Biochemist: What are we starting from?

Structural biologist: A nanobody against a Theileria orientalis protein annotated as "ribosomal protein/NADH dehydrogenase domain-containing protein". All the structures and binding outcomes here are computed, and none is measured.

Target: MIHPRRLDRIIHASPLSLKYISKVTLRFSNENKLAKSFVRDYFPLMAHENPHIQFHNKCVENKPEHCVIHLEDGSSRVFNLRFYLYPQQLMQRILDLNDD

Starting nanobody: QVQLVESGGGLVQAGGSLRLSCAASGRTDSIYLMGWFRQAQGKEREFVATILGGFDDTYYTNSVKGRFTISRDDATNTVYLQMNSLKPEDTAIYYCAAYKKFREISTSDPSDVDYWGQGTQVTVSS

Co-folded model of the target and the binder:
Amino acid sequence: MIHPRRLDRIIHASPLSLKYISKVTLRFSNENKLAKSFVRDYFPLMAHENPHIQFHNKCVENKPEHCVIHLEDGSSRVFNLRFYLYPQQLMQRILDLNDD
Amino acid sequence: QVQLVESGGGLVQAGGSLRLSCAASGRTDSIYLMGWFRQAQGKEREFVATILGGFDDTYYTNSVKGRFTISRDDATNTVYLQMNSLKPEDTAIYYCAAYKKFREISTSDPSDVDYWGQGTQVTVSS
Repeated sequence: MIHPRRLDRIIHASPLSLKYISKVTLRFSNENKLAKSFVRDYFPLMAHENPHIQFHNKCVENKPEHCVIHLEDGSSRVFNLRFYLYPQQLMQRILDLNDD
Repeated sequence: QVQLVESGGGLVQAGGSLRLSCAASGRTDSIYLMGWFRQAQGKEREFVATILGGFDDTYYTNSVKGRFTISRDDATNTVYLQMNSLKPEDTAIYYCAAYKKFREISTSDPSDVDYWGQGTQVTVSS
């Protein structure tokens, strides 16, 4: 697992190529610090050099919290936010989707 | 422990509409997502649509966007697929699918589905 500041340095050394992603959707409660950090720190990094990606986030209460990565082939990957402790874990898994 | 029962399939002319229903019973509190897959003869089962927890959490395969609408009635644990502007290419057996607690799922991977319905035939004539 890469520390968030190390991941940021790696990304800024070489822009992310996220051509396989069409949209990112995040649903979380106002109390979810991981999701808030992910929006604050990683949405801008993903958007850099990837103008085709649409970003949507919504605050929800008493509903399942998830991140959906919409792929260019029309499929999606749905991540249950309860299984992630740190936002870099989620980001690393999203980056790994290119190798799936 | 969860049973899914589809209904609403049938024969329809191209350009027509059908509404599929899927009623869930049993331990429905364990269900996280519900959706629809379809399987045309000689092809693999493919993702059509999925819904999570409300009207605005719907996802569709590209070929049905704008024509199909998935919806859910939480009071009756029933999921619907409104299929409009039907094409012969939509001919398939349509299966209701449900996912229980998960870490990660792919909508393109039927093996992630925990519960399947029996399927309902939709036939679109030209």

Biochemist: How does it sit?

Structural biologist: Numbering sequentially along each chain, the binder's CDR3 runs beside a target strand, with R103, I105 and T107 making backbone hydrogen bonds to target N80, V78 and S76. Binder E104 forms salt bridges with target R77 and R93. CDR2 covers target R27, H66, V68 and H70.

Biochemist: Take G53→E/Y59→N in the binder's CDR2. G53 has no steady partner, and Y59 rests on target V68 and H70. Which way does affinity move?

Structural biologist: Upward, in the prediction, making this the incumbent, our best so far. N59 hydrogen-bonds to target H70 and S76, while E53 only grazes P64. A small polar group may suit that polar pair better than a ring, though the two substitutions share the credit.

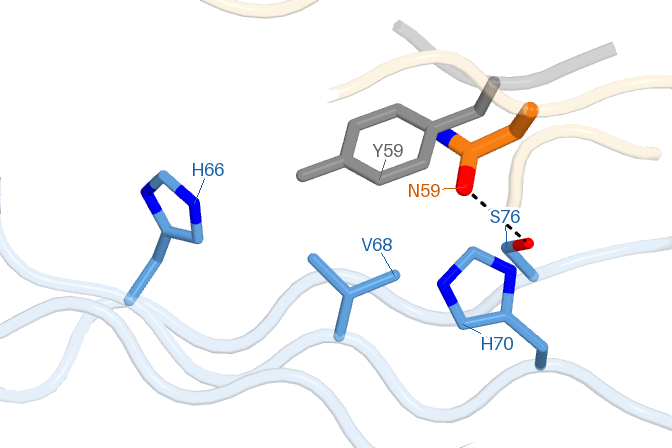
Y59→N beside target H66, V68, H70 and S76, with the old side chain gray, the new one orange and target residues blue. These views use one predicted model apiece and draw its polar contacts as dashes; some don't hold up in repeat predictions, and the text doesn't count them.

Biochemist: Next, L52→M/D57→F. L52 lies against target H66, and D57 pairs with R27 and hydrogen-bonds to H66. Does the binder attach better?

Structural biologist: No, it is predicted to attach less well. M52 extends to target V68 and V78, and F57 lies on T25 and R27. The added nonpolar contact probably cannot repay the lost salt bridge.

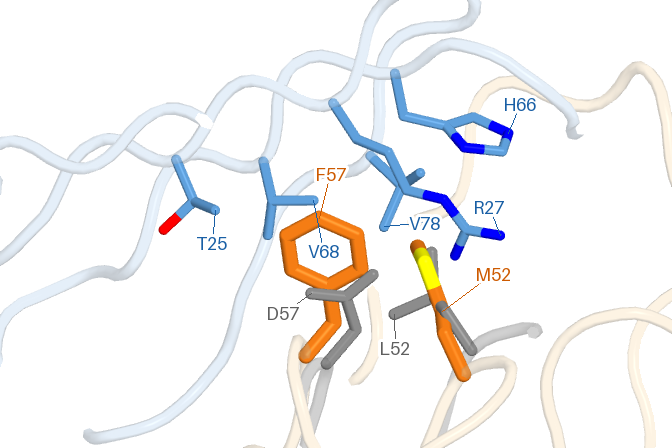
L52→M/D57→F with target T25, R27, H66, V68 and V78.

Biochemist: How does N59→Y/R103→P rank? N59 bonds to target H70 and S76, while R103 in CDR3 has its backbone bond to N80 and touches F83.

Structural biologist: Below the incumbent in predicted binding. P103 retains both contacts, but Y59 returns to target V68 and H70 without the hydrogen bonds. That loss is a plausible cause, although proline may also strain the loop.

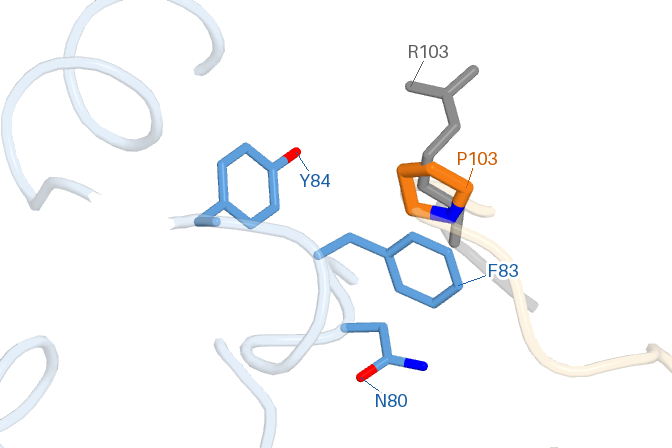
R103→P near target N80, F83 and Y84.

Biochemist: Does I105→T/S106→R improve affinity? I105 holds target V78 through the backbone, and S106 hydrogen-bonds to R77.

Structural biologist: No, predicted affinity drops. T105 keeps the backbone bond, but R106 puts a positive charge beside target R77 and loses serine's hydrogen bond. Repulsion may contribute, as may the more polar residue at 105.

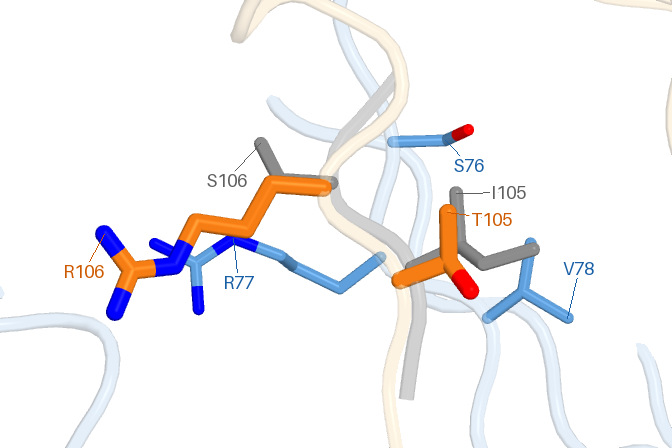
I105→T/S106→R along target S76, R77 and V78.

Biochemist: In CDR1, Y32 leans on target P64, and in CDR3, S108 just brushes S75. Does Y32→F/S108→F make the binder less effective?

Structural biologist: Yes, far less by prediction, with no reliable bound arrangement. A large ring replacing a small serine might crowd the edge of the interface, but there are no contacts to check that against.

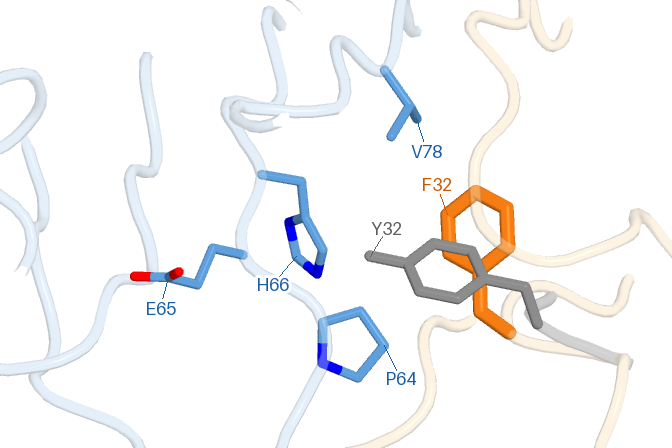
Y32→F among target P64, E65, H66 and V78.

Biochemist: Which direction for N59→R/I105→T, changing the binder's partners for target H70, S76 and V78?

Structural biologist: Sharply downward in the prediction, and the complex cannot be placed with confidence. T105 still allowed a defined complex earlier, so I suspect R59, which is long and positive where a compact residue bonded to H70 and S76.

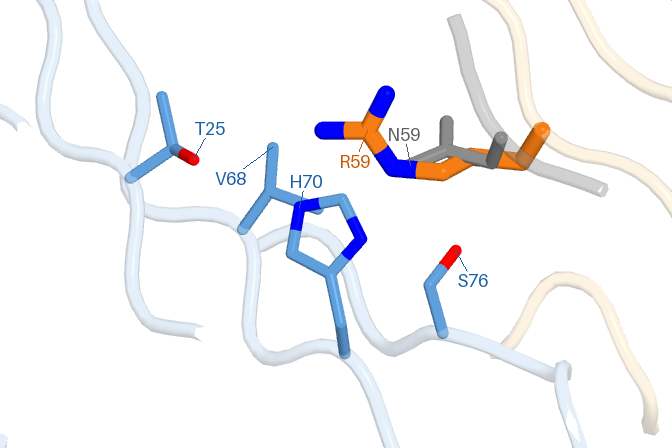
N59→R near target T25, V68, H70 and S76.

Biochemist: Does it attach better with L52→F/R103→V? The old residues meet target H66, and N80 and F83, respectively.

Structural biologist: No, about as before, computationally, so the incumbent stays. F52 adds target V68 and V78, and V103 preserves arginine's contacts. Arginine seems dispensable here, as fits a hydrogen bond made by the backbone.

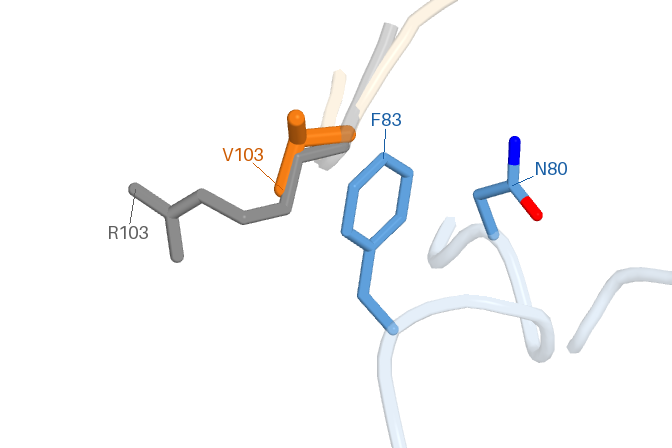
R103→V beside target N80 and F83.

Biochemist: Where does I105→E/S106→H rank? These are again the residues against target V78 and R77.

Structural biologist: Far below the incumbent in modelled binding, with no trustworthy placement. A carboxylate beside the nonpolar target V78 could be costly to strip of water, and histidine is bulkier than serine. Either might disturb the strand pairing.

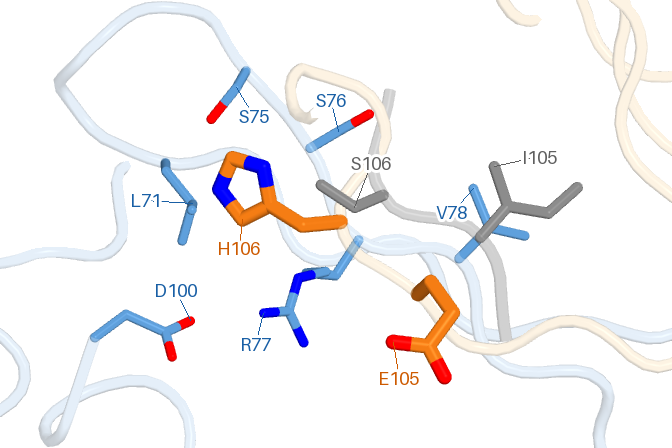
I105→E/S106→H with target S75, S76, R77 and V78.

Biochemist: Does D56→E/S106→E improve affinity? D56 has no lasting target contact, and S106 bonds to R77.

Structural biologist: No, computed affinity falls. E56 stays free of the target, while E106 gains a salt bridge with R77, so the contacts don't explain the decline. Since every replacement for S106 so far is larger, size may matter more than charge.

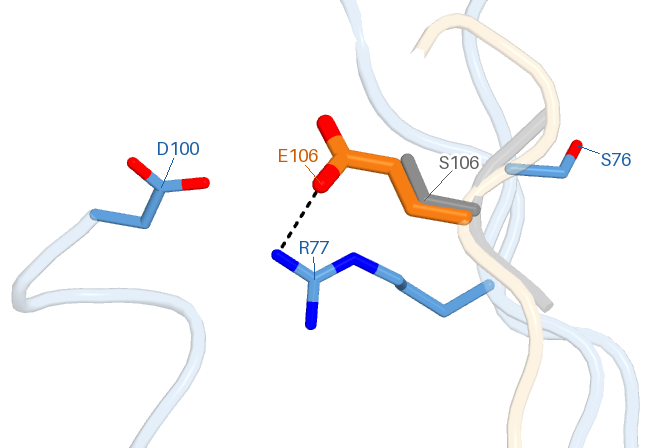
S106→E near target S76, R77 and D100.

Biochemist: T58 hardly reaches target H70, and N59 bonds to H70 and S76. Is T58→S/N59→D less effective?

Structural biologist: No, it is predicted to be more effective, and it becomes the incumbent. S58 has no steady contact, and D59 keeps both hydrogen bonds. Binder D57 gains a salt bridge with target K23 while losing its bond to H66. An acidic CDR2 plausibly complements this basic patch, though S58 may contribute too.

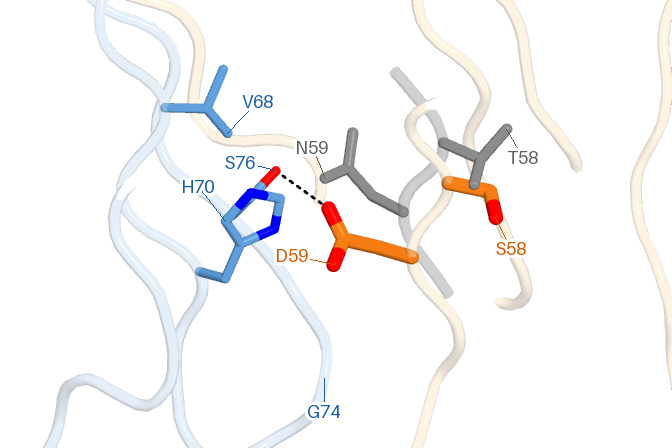
T58→S/N59→D with target V68, H70, G74 and S76.

Biochemist: Which way for I105→L/S108→D? I105 has its backbone bond to target V78, and S108 skims S75.

Structural biologist: Neither way; predicted affinity is about unchanged, and we keep the incumbent. L105 retains the bond and nestles against V78. D108 pairs with target R77 but also approaches D73, and binder R103 loses its bond to N80. Gains and losses may cancel.

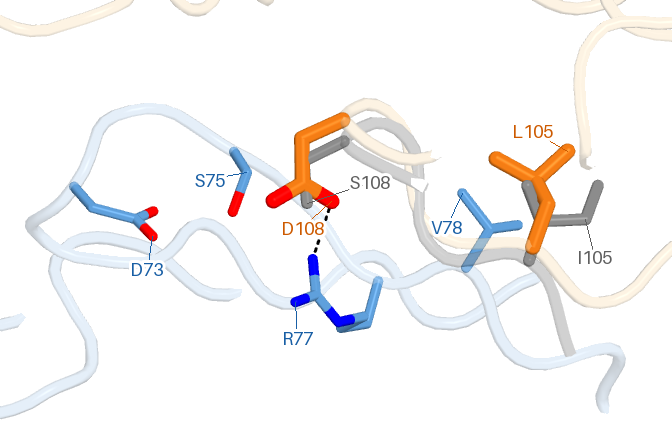
I105→L/S108→D beside target D73, S75, R77 and V78.

Biochemist: D57 now pairs with target K23 and R27 and bonds to H70, while D59 bonds to H70 and S76. Does D57→S/D59→L attach better?

Structural biologist: No, less well, according to the model. S57 loses steady contact, and L59 only rests on target V68. Removing both carboxylates dismantles that polar network, which is the likely cost.

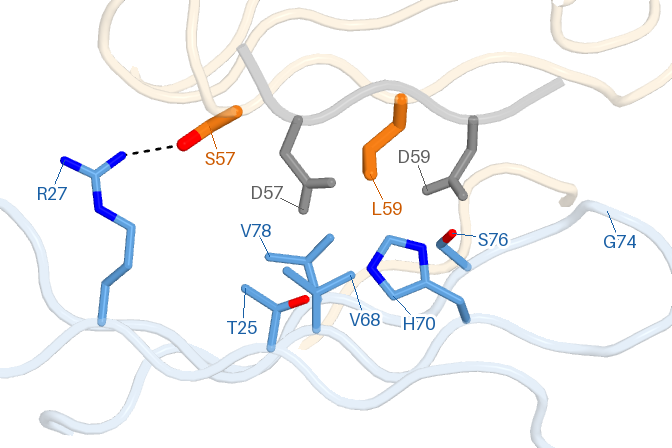
D57→S/D59→L with target R27, V68, H70 and S76.

Biochemist: How would you rank R103→L/E104→R? R103 meets target N80 and F83, and E104 bridges R77 and R93 while lying against F79.

Structural biologist: Far below the incumbent in predicted affinity. L103 keeps the old contacts. R104 still touches target F79 and finds D100, but it forfeits both original salt bridges and sits near the positive R77. The charge reversal is the likelier culprit.

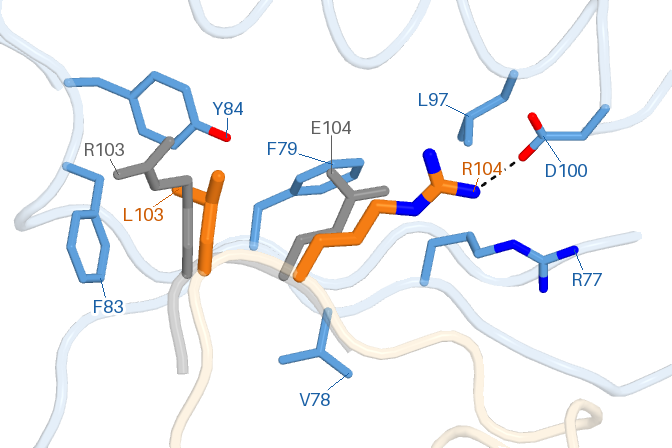
R103→L/E104→R among target R77, F79, F83 and D100.

Biochemist: Does R103→M/I105→D improve affinity? Both old residues make backbone bonds, to target N80 and V78.

Structural biologist: No, predicted affinity drops steeply, and no dependable complex emerges. Other nonpolar residues at 103 kept their contacts, whereas both variants with an acid at 105 lack a clear binding mode. That points toward charge beside target V78, without isolating it.

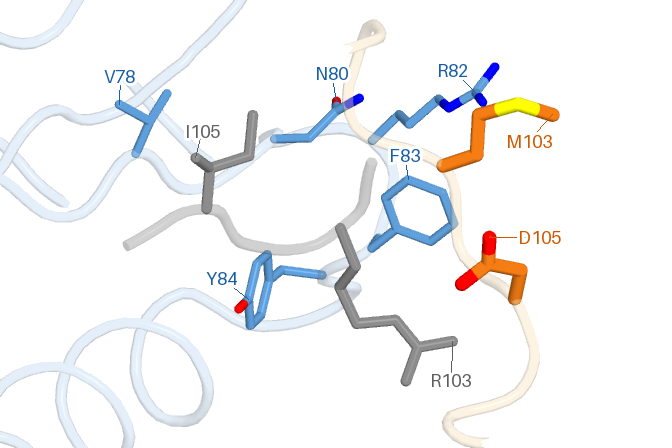
R103→M/I105→D laid onto the incumbent's pose, with target V78, N80, R82 and F83.

Biochemist: Is Y32→F/L52→F less effective? Y32 now touches target P64 and V78, and L52 touches H66.

Structural biologist: No, about equally effective in the prediction, so the incumbent stands. F32 meets target H66 and V78, and F52 meets R27, V68 and V78. This face seems to accept different nonpolar shapes. Tolerance of F32 also suggests that F108 was the trouble in the earlier step.

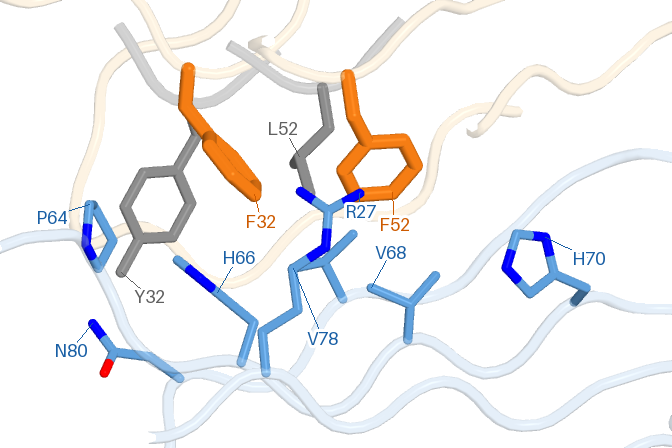
Y32→F/L52→F with target R27, P64, H66, V68 and V78.

Biochemist: Which direction for F55→H/D59→Y? F55 in CDR2 covers target R27, V60 and H66, and D59 bonds to H70 and S76.

Structural biologist: Steeply downward, by prediction. H55 keeps target V60 and H66 and reaches K63 and the P64 backbone, but leaves R27. Y59 again lacks the two hydrogen bonds, and binder D57 loses target K23. A weakened polar network probably matters, perhaps along with the lost phenyl ring.

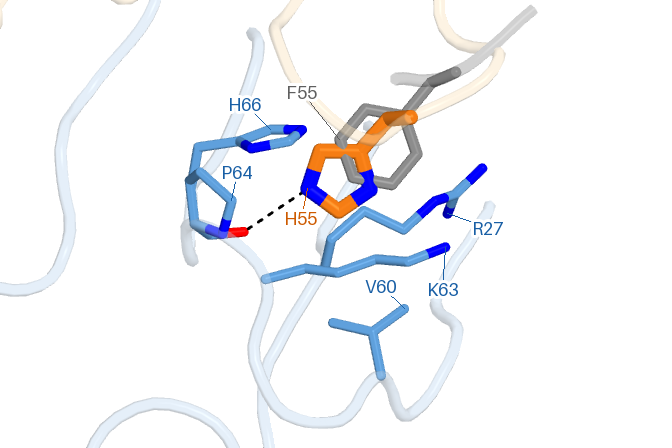
F55→H near target R27, V60, K63, P64 and H66.

Biochemist: So which design is best overall?

Structural biologist: The one carrying G53→E/T58→S/Y59→D relative to the start. Its predicted binding is far better than the starting nanobody's, and its interface is modelled with confidence.

Final nanobody: QVQLVESGGGLVQAGGSLRLSCAASGRTDSIYLMGWFRQAQGKEREFVATILEGFDDSDYTNSVKGRFTISRDDATNTVYLQMNSLKPEDTAIYYCAAYKKFREISTSDPSDVDYWGQGTQVTVSS

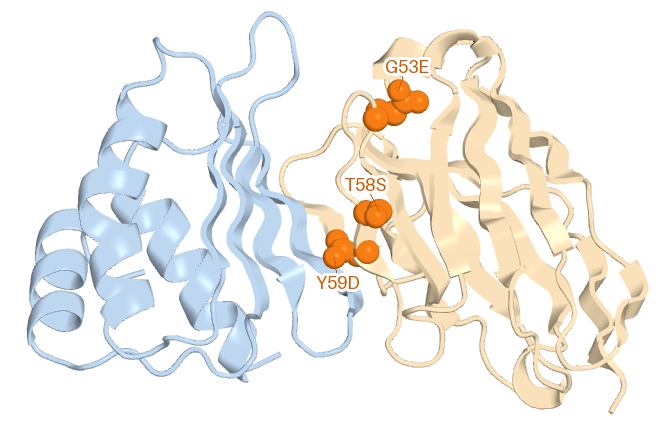
The whole final complex, with the target pale blue, the binder pale orange and side chains that differ from the start as orange spheres.

Biochemist: What does this target want from a binder?

Structural biologist: The predictions favor a CDR3 that pairs through its backbone, at 103, 105 and 107, with target N80, V78 and S76. Along that stretch they favor glutamate at 104 for target R77 and R93, a nonpolar isoleucine or leucine at 105, and a small serine at 106. Position 103 appears more permissive.

In CDR2 they favor aspartate at 57 for target K23 and R27, and a compact hydrogen-bonding residue at 59 for H70 and S76, with aspartate in the best design. Binder positions 32, 52 and 55 supply aromatic or aliphatic contact around target V60, P64, H66 and V78, though extra bulk at 52 brings no predicted gain.

They argue against positive charge facing target R77, acids at binder 105, removing the acid at 57, and large residues at 59, 106 and probably 108. Because the substitutions come in pairs, each of these preferences remains an inference.